# Side-chain swaps in a minibinder against a Paenibacillus phasin domain-containing protein

The target was a phasin domain-containing protein from an unclassified Paenibacillus.

Target sequence: MVTSSQVSGYSTQCTELIRSAQACSSEMSQSIKGMTSYWNEMGQAQFAAECQSWIKAMNEVQRQLSQVQTSLNQYSNQLKQEELAKEREAARQREQEAAARNAAKSSTTVKAK

Starting binder: KKKDDDDDYEDDFKKIKDIFKKTFKKIYDALKKIGKILEDSGDKGKKAIKAVKSIKDFLKKFKD

Folding the sequences together gives this model.
């Protein structure tokens, strides 16, 4: 059974993965500047095409990781609401038991005296 | 036969490939862990499990 806090931790991990994918895409984009013409002149245009496909893949991964993060945040919020509801219900039960004991004491005191 | 064995352009391509592969492995390994833990969440984690599987399937296209 996972907790709201544990799921939130995985959402934070998604932030780091998004940043890693973003850095990867940027580093590859910067590294291929000027190399596309060089590879085309050497008859190796497939290298540029492959690198561009990797850049596009990392950009798409960033987008999909944002969707995972949104889903994890929604799940974490649902777990948090369940945890809070359990705490409120327990508090109400303690108040009802305390009120019942006080009413019984008052009723018993009146009758005995 | 290959065109020119004396040129370093294949080394430049390999460097960029290594950058991609390193980040790919990091993301894929993390998603395996997240997906495994969410399998225990039941119906409440279903959207997150589906999203994780979608990314893993997309990334498998680049495993070679």
């Amino acid at each position: 059974m996972v907790t709201s806090s544990q799921v939130s931790g995985y959402s934070t991990q998604c932030t780091e993965l998004i940043r890693s994918a973003q850095a990867c895409s940027s580093e590859m984009s910067q590294s291929i500047k000027g190399m596309t013409s060089y590879w085309n002149e050497m008859g190796q245009a497939q290298f540029a095409a492959e690198c561009q496909s990797w850049i596009k893949a990392m950009n798409e991964v960033q987008r999909q990781l944002s969707q995972v993060q949104t889903s994890l945040n929604q799940y974490s919020n649902q777990l948090k609401q369940e945890e809070l509801a359990k705490e409120r219900e327990a508090a109400r039960q303690r108040e009802q038991e305390a009120a019942a004991r006080n009413a019984a004491k008052s009723s018993t005191t009146v009758k005995a005296k | 036969k290959k065109k020119d064995d004396d040129d370093d352009y294949e080394d430049d391509f390999k460097k960029i490939k290594d950058i991609f592969k390193k980040t790919f492995k990091k993301i894929y390994d993390a998603l395996k862990k997240i997906g495994k833990i969410l399998e225990d969440s039941g119906d409440k984690g279903k959207k997150a499990i589906k999203a994780v599987k979608s990314i893993k399937d997309f990334l498998k296209k680049f495993k070679d």

All structures and binding outcomes were computed, and none was checked by experiment.

## Round 1: p.Ile27Ser, p.Lys47Arg, p.Phe58Ser

In the starting binder, the first reference, Ile27 lay against target Leu17, Ala21 and Val61, and Phe58 against target Ala57, Glu60 and Val61. Binder Lys47 grazed target Ser71 and Gln74.

Predicted binding dropped sharply. The binder could not be placed reliably, perhaps because small, polar serines removed hydrophobic cover around target Val61.

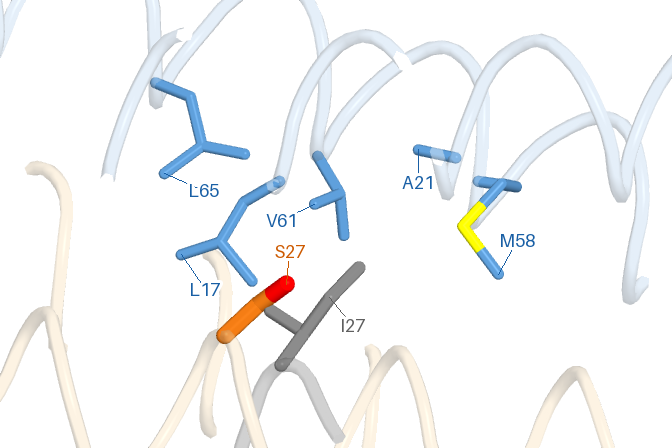
Binder p.Ile27Ser near target Leu17, Ala21 and Val61, with the old side chain gray, the new one orange and target residues blue. The close-ups each come from a single predicted structure, whose polar contacts are dashed; only those that persist from model to model count as bonds in the text.

## Round 2: p.Ile19Leu, p.Ser41Asp, p.Ile55Leu

Binder Ile19 touched target Glu27 and Met28, Ser41 touched target Tyr75, and Ile55 met target Gln64, Leu65 and Val68.

Predicted binding got better, and this design became the reference. Leu19 contacted target Cys24 and Glu27. Asp41 hydrogen-bonded to target Tyr75 and the Val2 backbone. Leu55 exchanged target Val68 for Val61 and formed a backbone hydrogen bond with Gln64, while binder Ile27 reached target Leu65. Better packing and polar pairing may both have contributed.

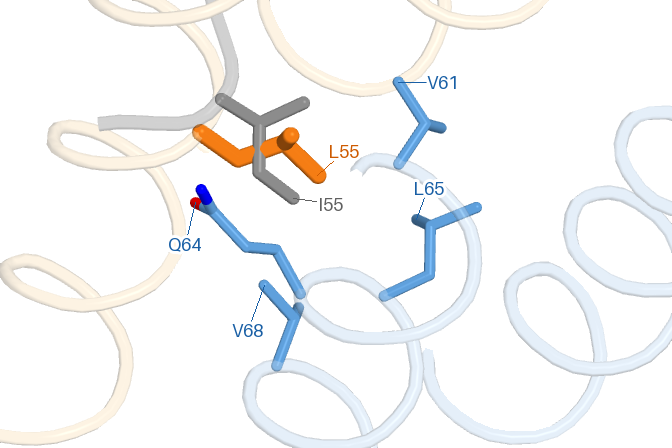
Binder p.Ile55Leu beside target Val61, Gln64, Leu65 and Val68.

## Round 3: p.Ala30Arg, p.Lys47Glu, p.Ala48Glu

Binder Ala30 rested on target Leu17 and Ala48 on target Ser71, while Lys47 was peripheral.

The swaps seemed to hurt modelled binding and were discarded. Arg30 kept target Leu17, Glu47 made no stable contact, and Glu48 spread across target Ser71, Leu72 and Tyr75. Binder Leu38 lost target Tyr75, Ile27 lost target Leu65, and Lys26 lost its salt bridge to target Glu16. Long, charged side chains may have disturbed spots where alanine fitted closely.

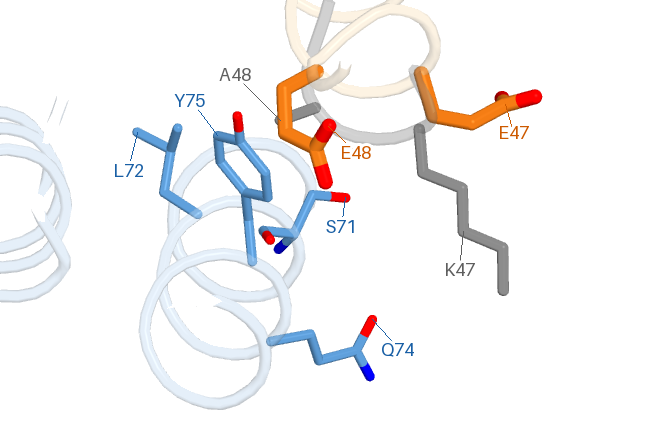
Binder p.Ala48Glu and p.Lys47Glu near target Ser71, Leu72, Gln74 and Tyr75.

## Round 4: p.Phe13Tyr, p.Ala51Ile

Binder Phe13 sat among target Phe47, Glu50, Cys51 and Trp54, and Ala51 touched target Val68.

The binder showed a loss in predicted affinity relative to the reference, which was retained. Tyr13 added target Trp39 and a hydrogen bond to Glu50, and Ile51 added target Gln67. These extra contacts did not explain the loss, although branched isoleucine may have fitted awkwardly.

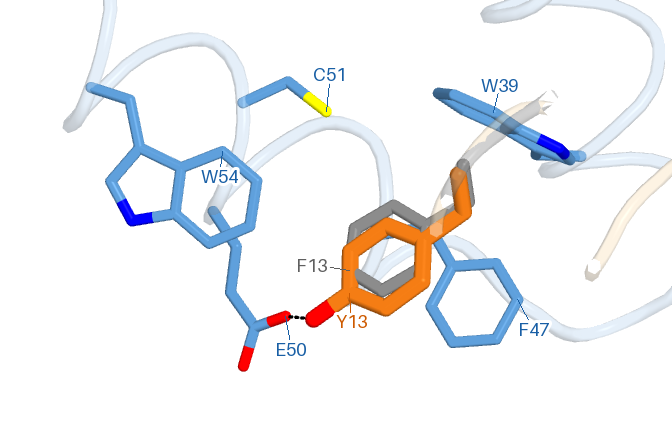
Binder p.Phe13Tyr among target Trp39, Phe47, Glu50 and Trp54.

## Round 5: p.Phe13Met, p.Ile37Phe

Binder Phe13 occupied the aromatic patch around target Phe47 and Trp54, and Ile37 touched target Tyr10.

The computed interface was likely as good as that of the reference, which stayed. Met13 held only target Phe47, whereas Phe37 covered target Val2, Gln6, Val7 and Tyr10. A gain at one site may have offset a loss at the other.

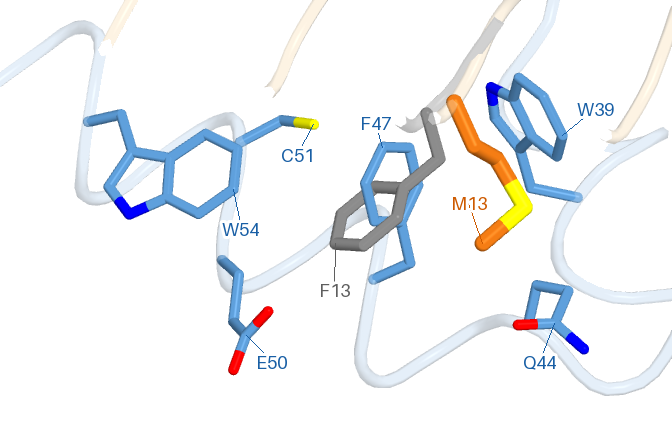
Binder p.Phe13Met near target Phe47, Glu50, Cys51 and Trp54.

## Round 6: p.Asp12Glu, p.Ile37Arg

Binder Asp12 contacted target Met35, and Ile37 contacted target Tyr10.

With these swaps applied, predicted binding was presumably maintained, and neither was kept. Glu12 still met target Met35. Arg37 touched target Val2 and Tyr10 and hydrogen-bonded to the Met1 backbone, suggesting a site open enough to accept charge.

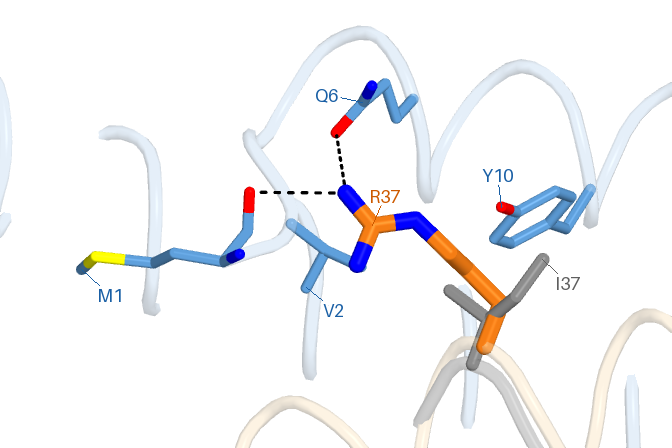
Binder p.Ile37Arg near target Met1, Val2, Gln6 and Tyr10.

## Round 7: p.Phe20Leu, p.Ile34Phe, p.Phe62Ala

Binder Phe20 lay against target Met28, Trp54 and Met58, Ile34 against target Tyr10, and Phe62 against target Ala57.

Predicted binding fell steeply, leaving the reference in place. Leu20 lost target Met58, Ala62 had no lasting contact, and Phe34 extended to target Gln13 and Cys14. Binder Ile27 also lost target Ala21. Shrinking the aromatics plausibly left hydrophobic surface uncovered, though added bulk at position 34 could have shared the blame.

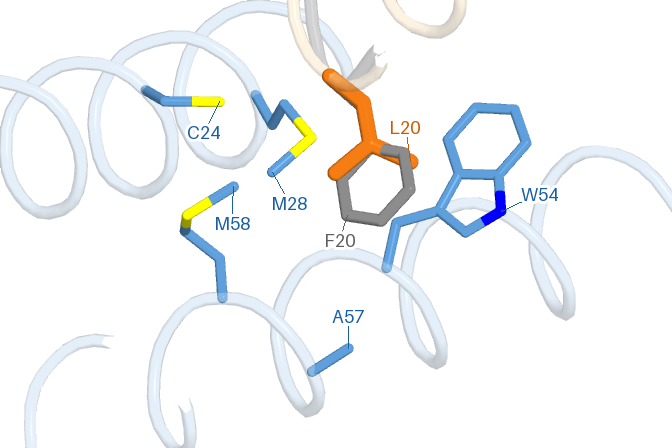
Binder p.Phe20Leu beside target Met28, Trp54 and Met58.

## Round 8: p.Ile16Met, p.Asp41Met, p.Ser54His

Binder Ile16 contacted target Met28, Ser31, Cys51 and Trp54. Asp41 hydrogen-bonded to target Val2 and Tyr75, and Ser54 brushed target Gln64.

Modelled binding got much worse, and the swaps were dropped. Met16 lost target Cys51 and Trp54, Met41 touched target Val2 and Tyr75 without hydrogen bonds, and His54 remained marginal. Binder Leu38 also left target Tyr75. A weaker hold on that tyrosine, with looser packing at position 16, was a possible cause.

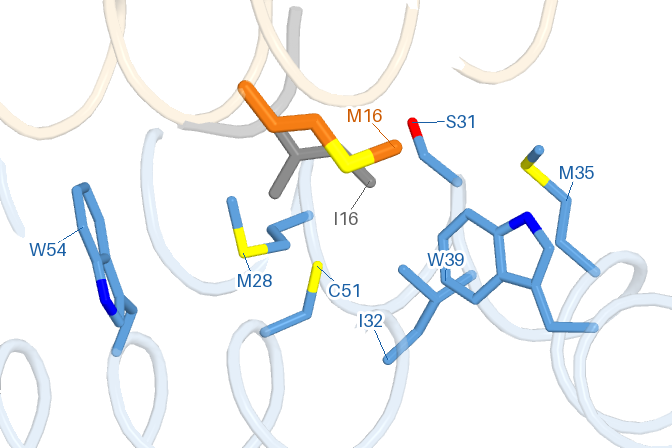
Binder p.Ile16Met near target Met28, Ser31, Cys51 and Trp54.

## Round 9: p.Tyr9His, p.Phe13Tyr

Binder Tyr9 touched target Tyr38, Trp39 and Met42, with a backbone hydrogen bond to Trp39. Phe13 lay between target Phe47 and Trp54.

The pair seemed binding-neutral in the model and was not adopted. His9 touched only target Met35 and Tyr38, while Tyr13 again hydrogen-bonded to target Glu50. Binder Asp6 gained a hydrogen bond to target Tyr38, so new polar contacts may have balanced the lost packing.

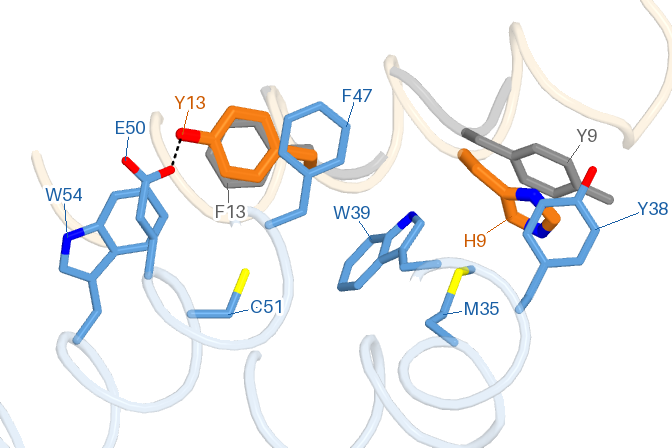
Binder p.Phe13Tyr and p.Tyr9His near target Tyr38, Trp39, Phe47 and Glu50.

## Round 10: p.Leu38Ile, p.Gly45Ala

Binder Leu38 rested on target Tyr75, which Gly45 scarcely reached.

The binder showed a gain in predicted affinity and became the new reference. Ile38 and Ala45 both lay against target Tyr75, and binder Ile34 reached target Leu72. Binder Asp41 released target Met1 and Val2 but kept its hydrogen bond to Tyr75. Alanine's methyl group probably improved packing and may have steadied the helix, although neither swap was tested alone.

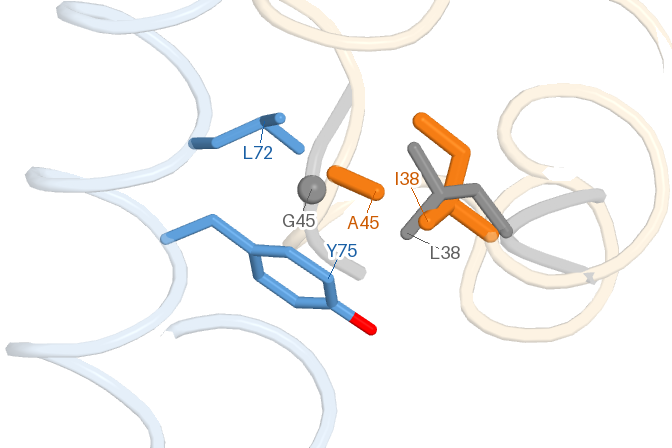
Binder p.Leu38Ile and p.Gly45Ala beside target Leu72 and Tyr75.

## Round 11: p.Phe13Tyr, p.Lys44Arg, p.Ala51Pro

Binder Phe13 faced target Phe47 and Trp54, and Ala51 faced target Val68. Lys44 touched target Tyr75 and formed a salt bridge with Glu82.

The predicted interface was likely on a par with that of the reference, which stood. Tyr13 hydrogen-bonded to target Glu50, and Arg44 kept the salt bridge but left target Tyr75. Pro51 still touched target Val68. Proline usually strains a helix, but its compactness may have suited this spot.

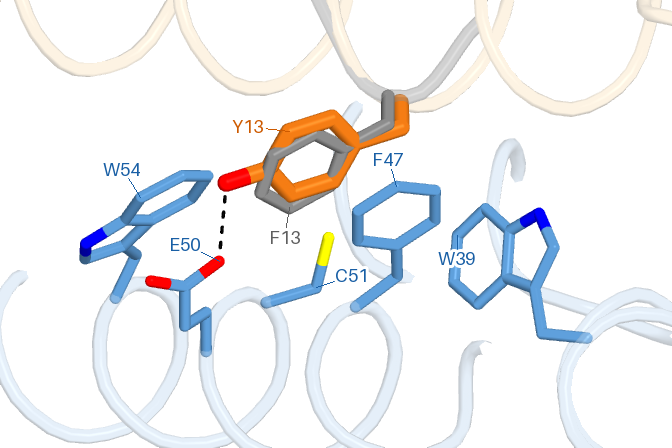
Binder p.Phe13Tyr near target Phe47, Glu50, Cys51 and Trp54.

## Round 12: p.Tyr9Glu, p.Val52Ile

Binder Tyr9 contacted target Tyr38, Trp39, Met42, Gln44 and Phe47, and Val52 contacted target Val68.

With both applied, modelled binding was presumably preserved, and the reference was unchanged. Glu9 met only target Met35 and Tyr38, without the backbone hydrogen bond to Trp39, while Ile52 kept target Val68. Together with the histidine result, this suggested that Tyr9 mattered less than its broad footprint implied.

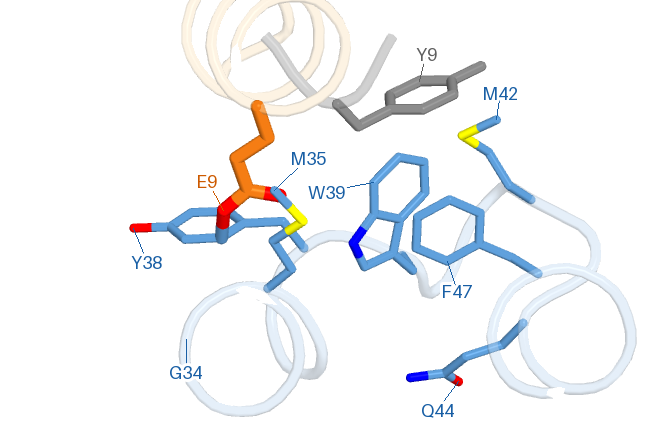
Binder p.Tyr9Glu near target Met35, Tyr38, Trp39 and Met42.

## Round 13: p.Phe13Tyr, p.Ile16Leu, p.Lys44Arg

Binder Phe13 and Ile16 both touched target Cys51 and Trp54, and Lys44 paired with target Glu82.

Predicted binding stayed level, and nothing was carried forward. Tyr13 exchanged target Cys51 for Trp39 and hydrogen-bonded to Glu50. Leu16 lost target Trp54, while Arg44 kept its salt bridge and added target Gln78. Each swap conserved the local chemistry, which probably limited its effect.

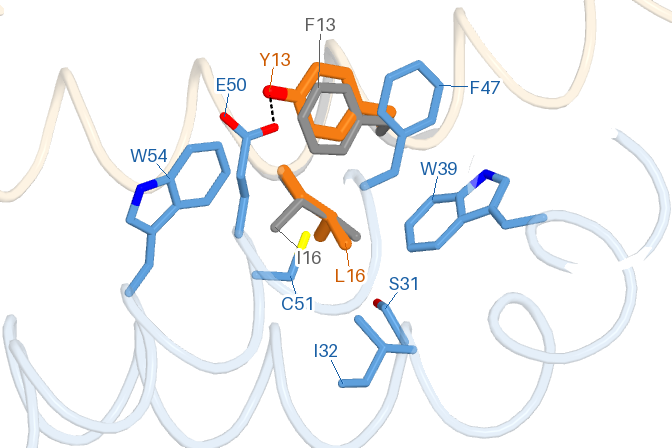
Binder p.Ile16Leu and p.Phe13Tyr among target Ser31, Trp39, Glu50 and Trp54.

## Round 14: p.Ile16Leu, p.Ser54Thr

Binder Ile16 lay against target Met28, Ser31, Cys51 and Trp54, and Ser54 skimmed target Gln64.

Computed binding stayed where it was, as did the reference. Leu16 kept all those neighbors except target Trp54, and Thr54 remained at the fringe. Other binder residues, including Phe13 and Phe20, may have covered the tryptophan adequately.

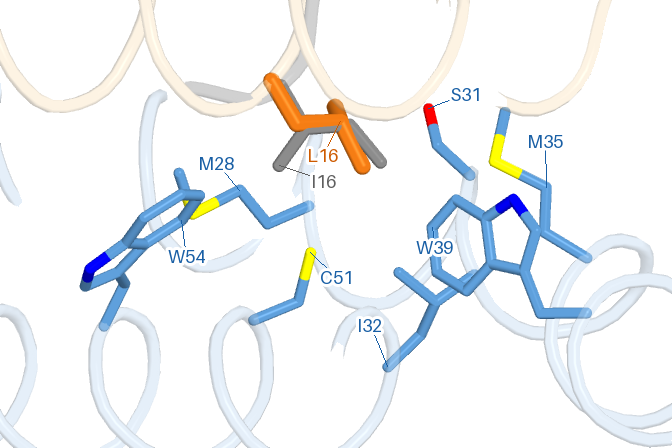
Binder p.Ile16Leu near target Met28, Ser31, Cys51 and Trp54.

## Round 15: p.Ile16Leu, p.Lys44Arg

Binder Ile16 sat by target Met28, Cys51 and Trp54, and Lys44 by target Tyr75 and Glu82.

These swaps appeared neutral for predicted binding and were set aside. Leu16 again gave up target Trp54, and Arg44 reproduced the lysine's contacts. Either long, positive side chain apparently served to pair with target Glu82.

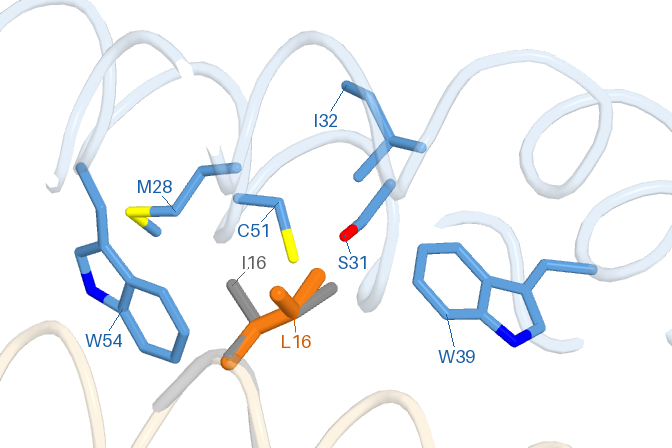
Binder p.Ile16Leu beside target Met28, Ile32, Cys51 and Trp54.

## Round 16: p.Glu10Ala, p.Lys26Arg, p.Ile34Lys

Binder Glu10 touched target Phe47. Lys26 lay against target Leu17 and hydrogen-bonded to Ser20, and Ile34 spanned target Tyr10 and Leu72.

The binder showed a large loss in predicted affinity, so the reference was kept. Ala10 made no stable contact, Arg26 only grazed target Ser20, and Lys34 lost target Leu72. Placing charge at a hydrophobic site and losing the Ser20 hydrogen bond were both plausible causes.

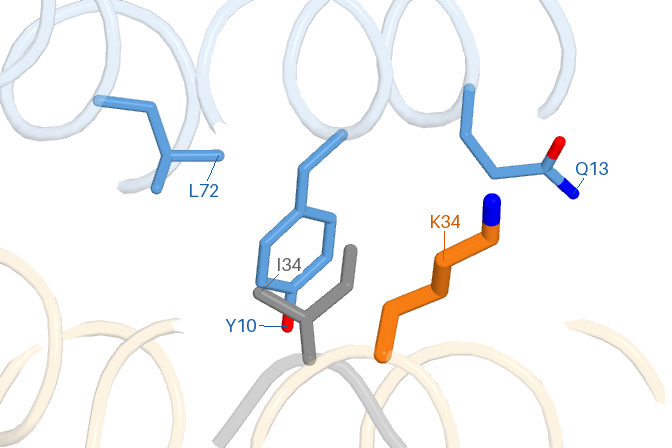
Binder p.Ile34Lys near target Tyr10, Gln13 and Leu72.

## Final design

The best design came from round 10 and carried p.Ile19Leu, p.Leu38Ile, p.Ser41Asp, p.Gly45Ala and p.Ile55Leu. It was predicted to bind far better than the starting binder, with a confidently modelled interface.

Final binder: KKKDDDDDYEDDFKKIKDLFKKTFKKIYDALKKIGKIIEDDGDKAKKAIKAVKSLKDFLKKFKD

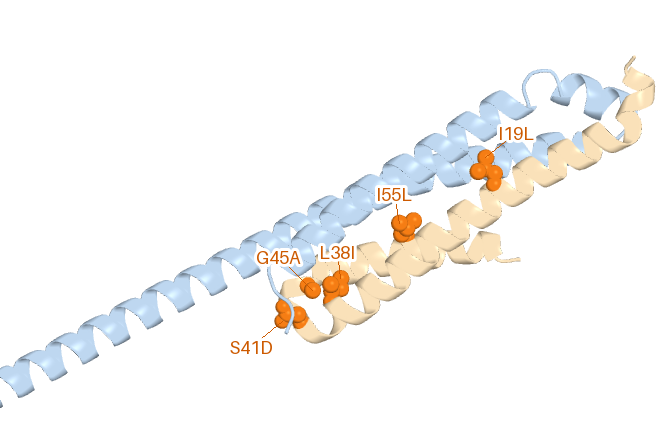
The final complex, with the target pale blue, the binder pale orange and side chains that differ from the start shown as orange spheres.

## What the predictions favored

The predictions favored a long hydrophobic binder face, although combined swaps left individual roles inferred. Binder Phe20 covered target Met28, Trp54 and Met58, while Ile27, Leu55 and Phe58 surrounded target Val61. Isoleucine suited binder position 34, between target Tyr10 and Leu72. Around target Tyr75, the preferred binder residues were Ile38, a small Ala45 and a hydrogen-bonding Asp41. Binder Lys26 supplied a hydrogen bond to target Ser20, and position 44 a positive charge for target Glu82.

The binder tolerated tyrosine at 13, leucine at 16 and varied chemistry at 9 and 37, but extra contacts alone did not ensure better predicted binding. The poorer designs argued against shrinking binder Phe20, Ile27, Phe58 or Phe62, using methionine at 16 or 41, enlarging or charging Ile34, and placing long charged or bulky branched side chains at alanines 30, 48 and 51.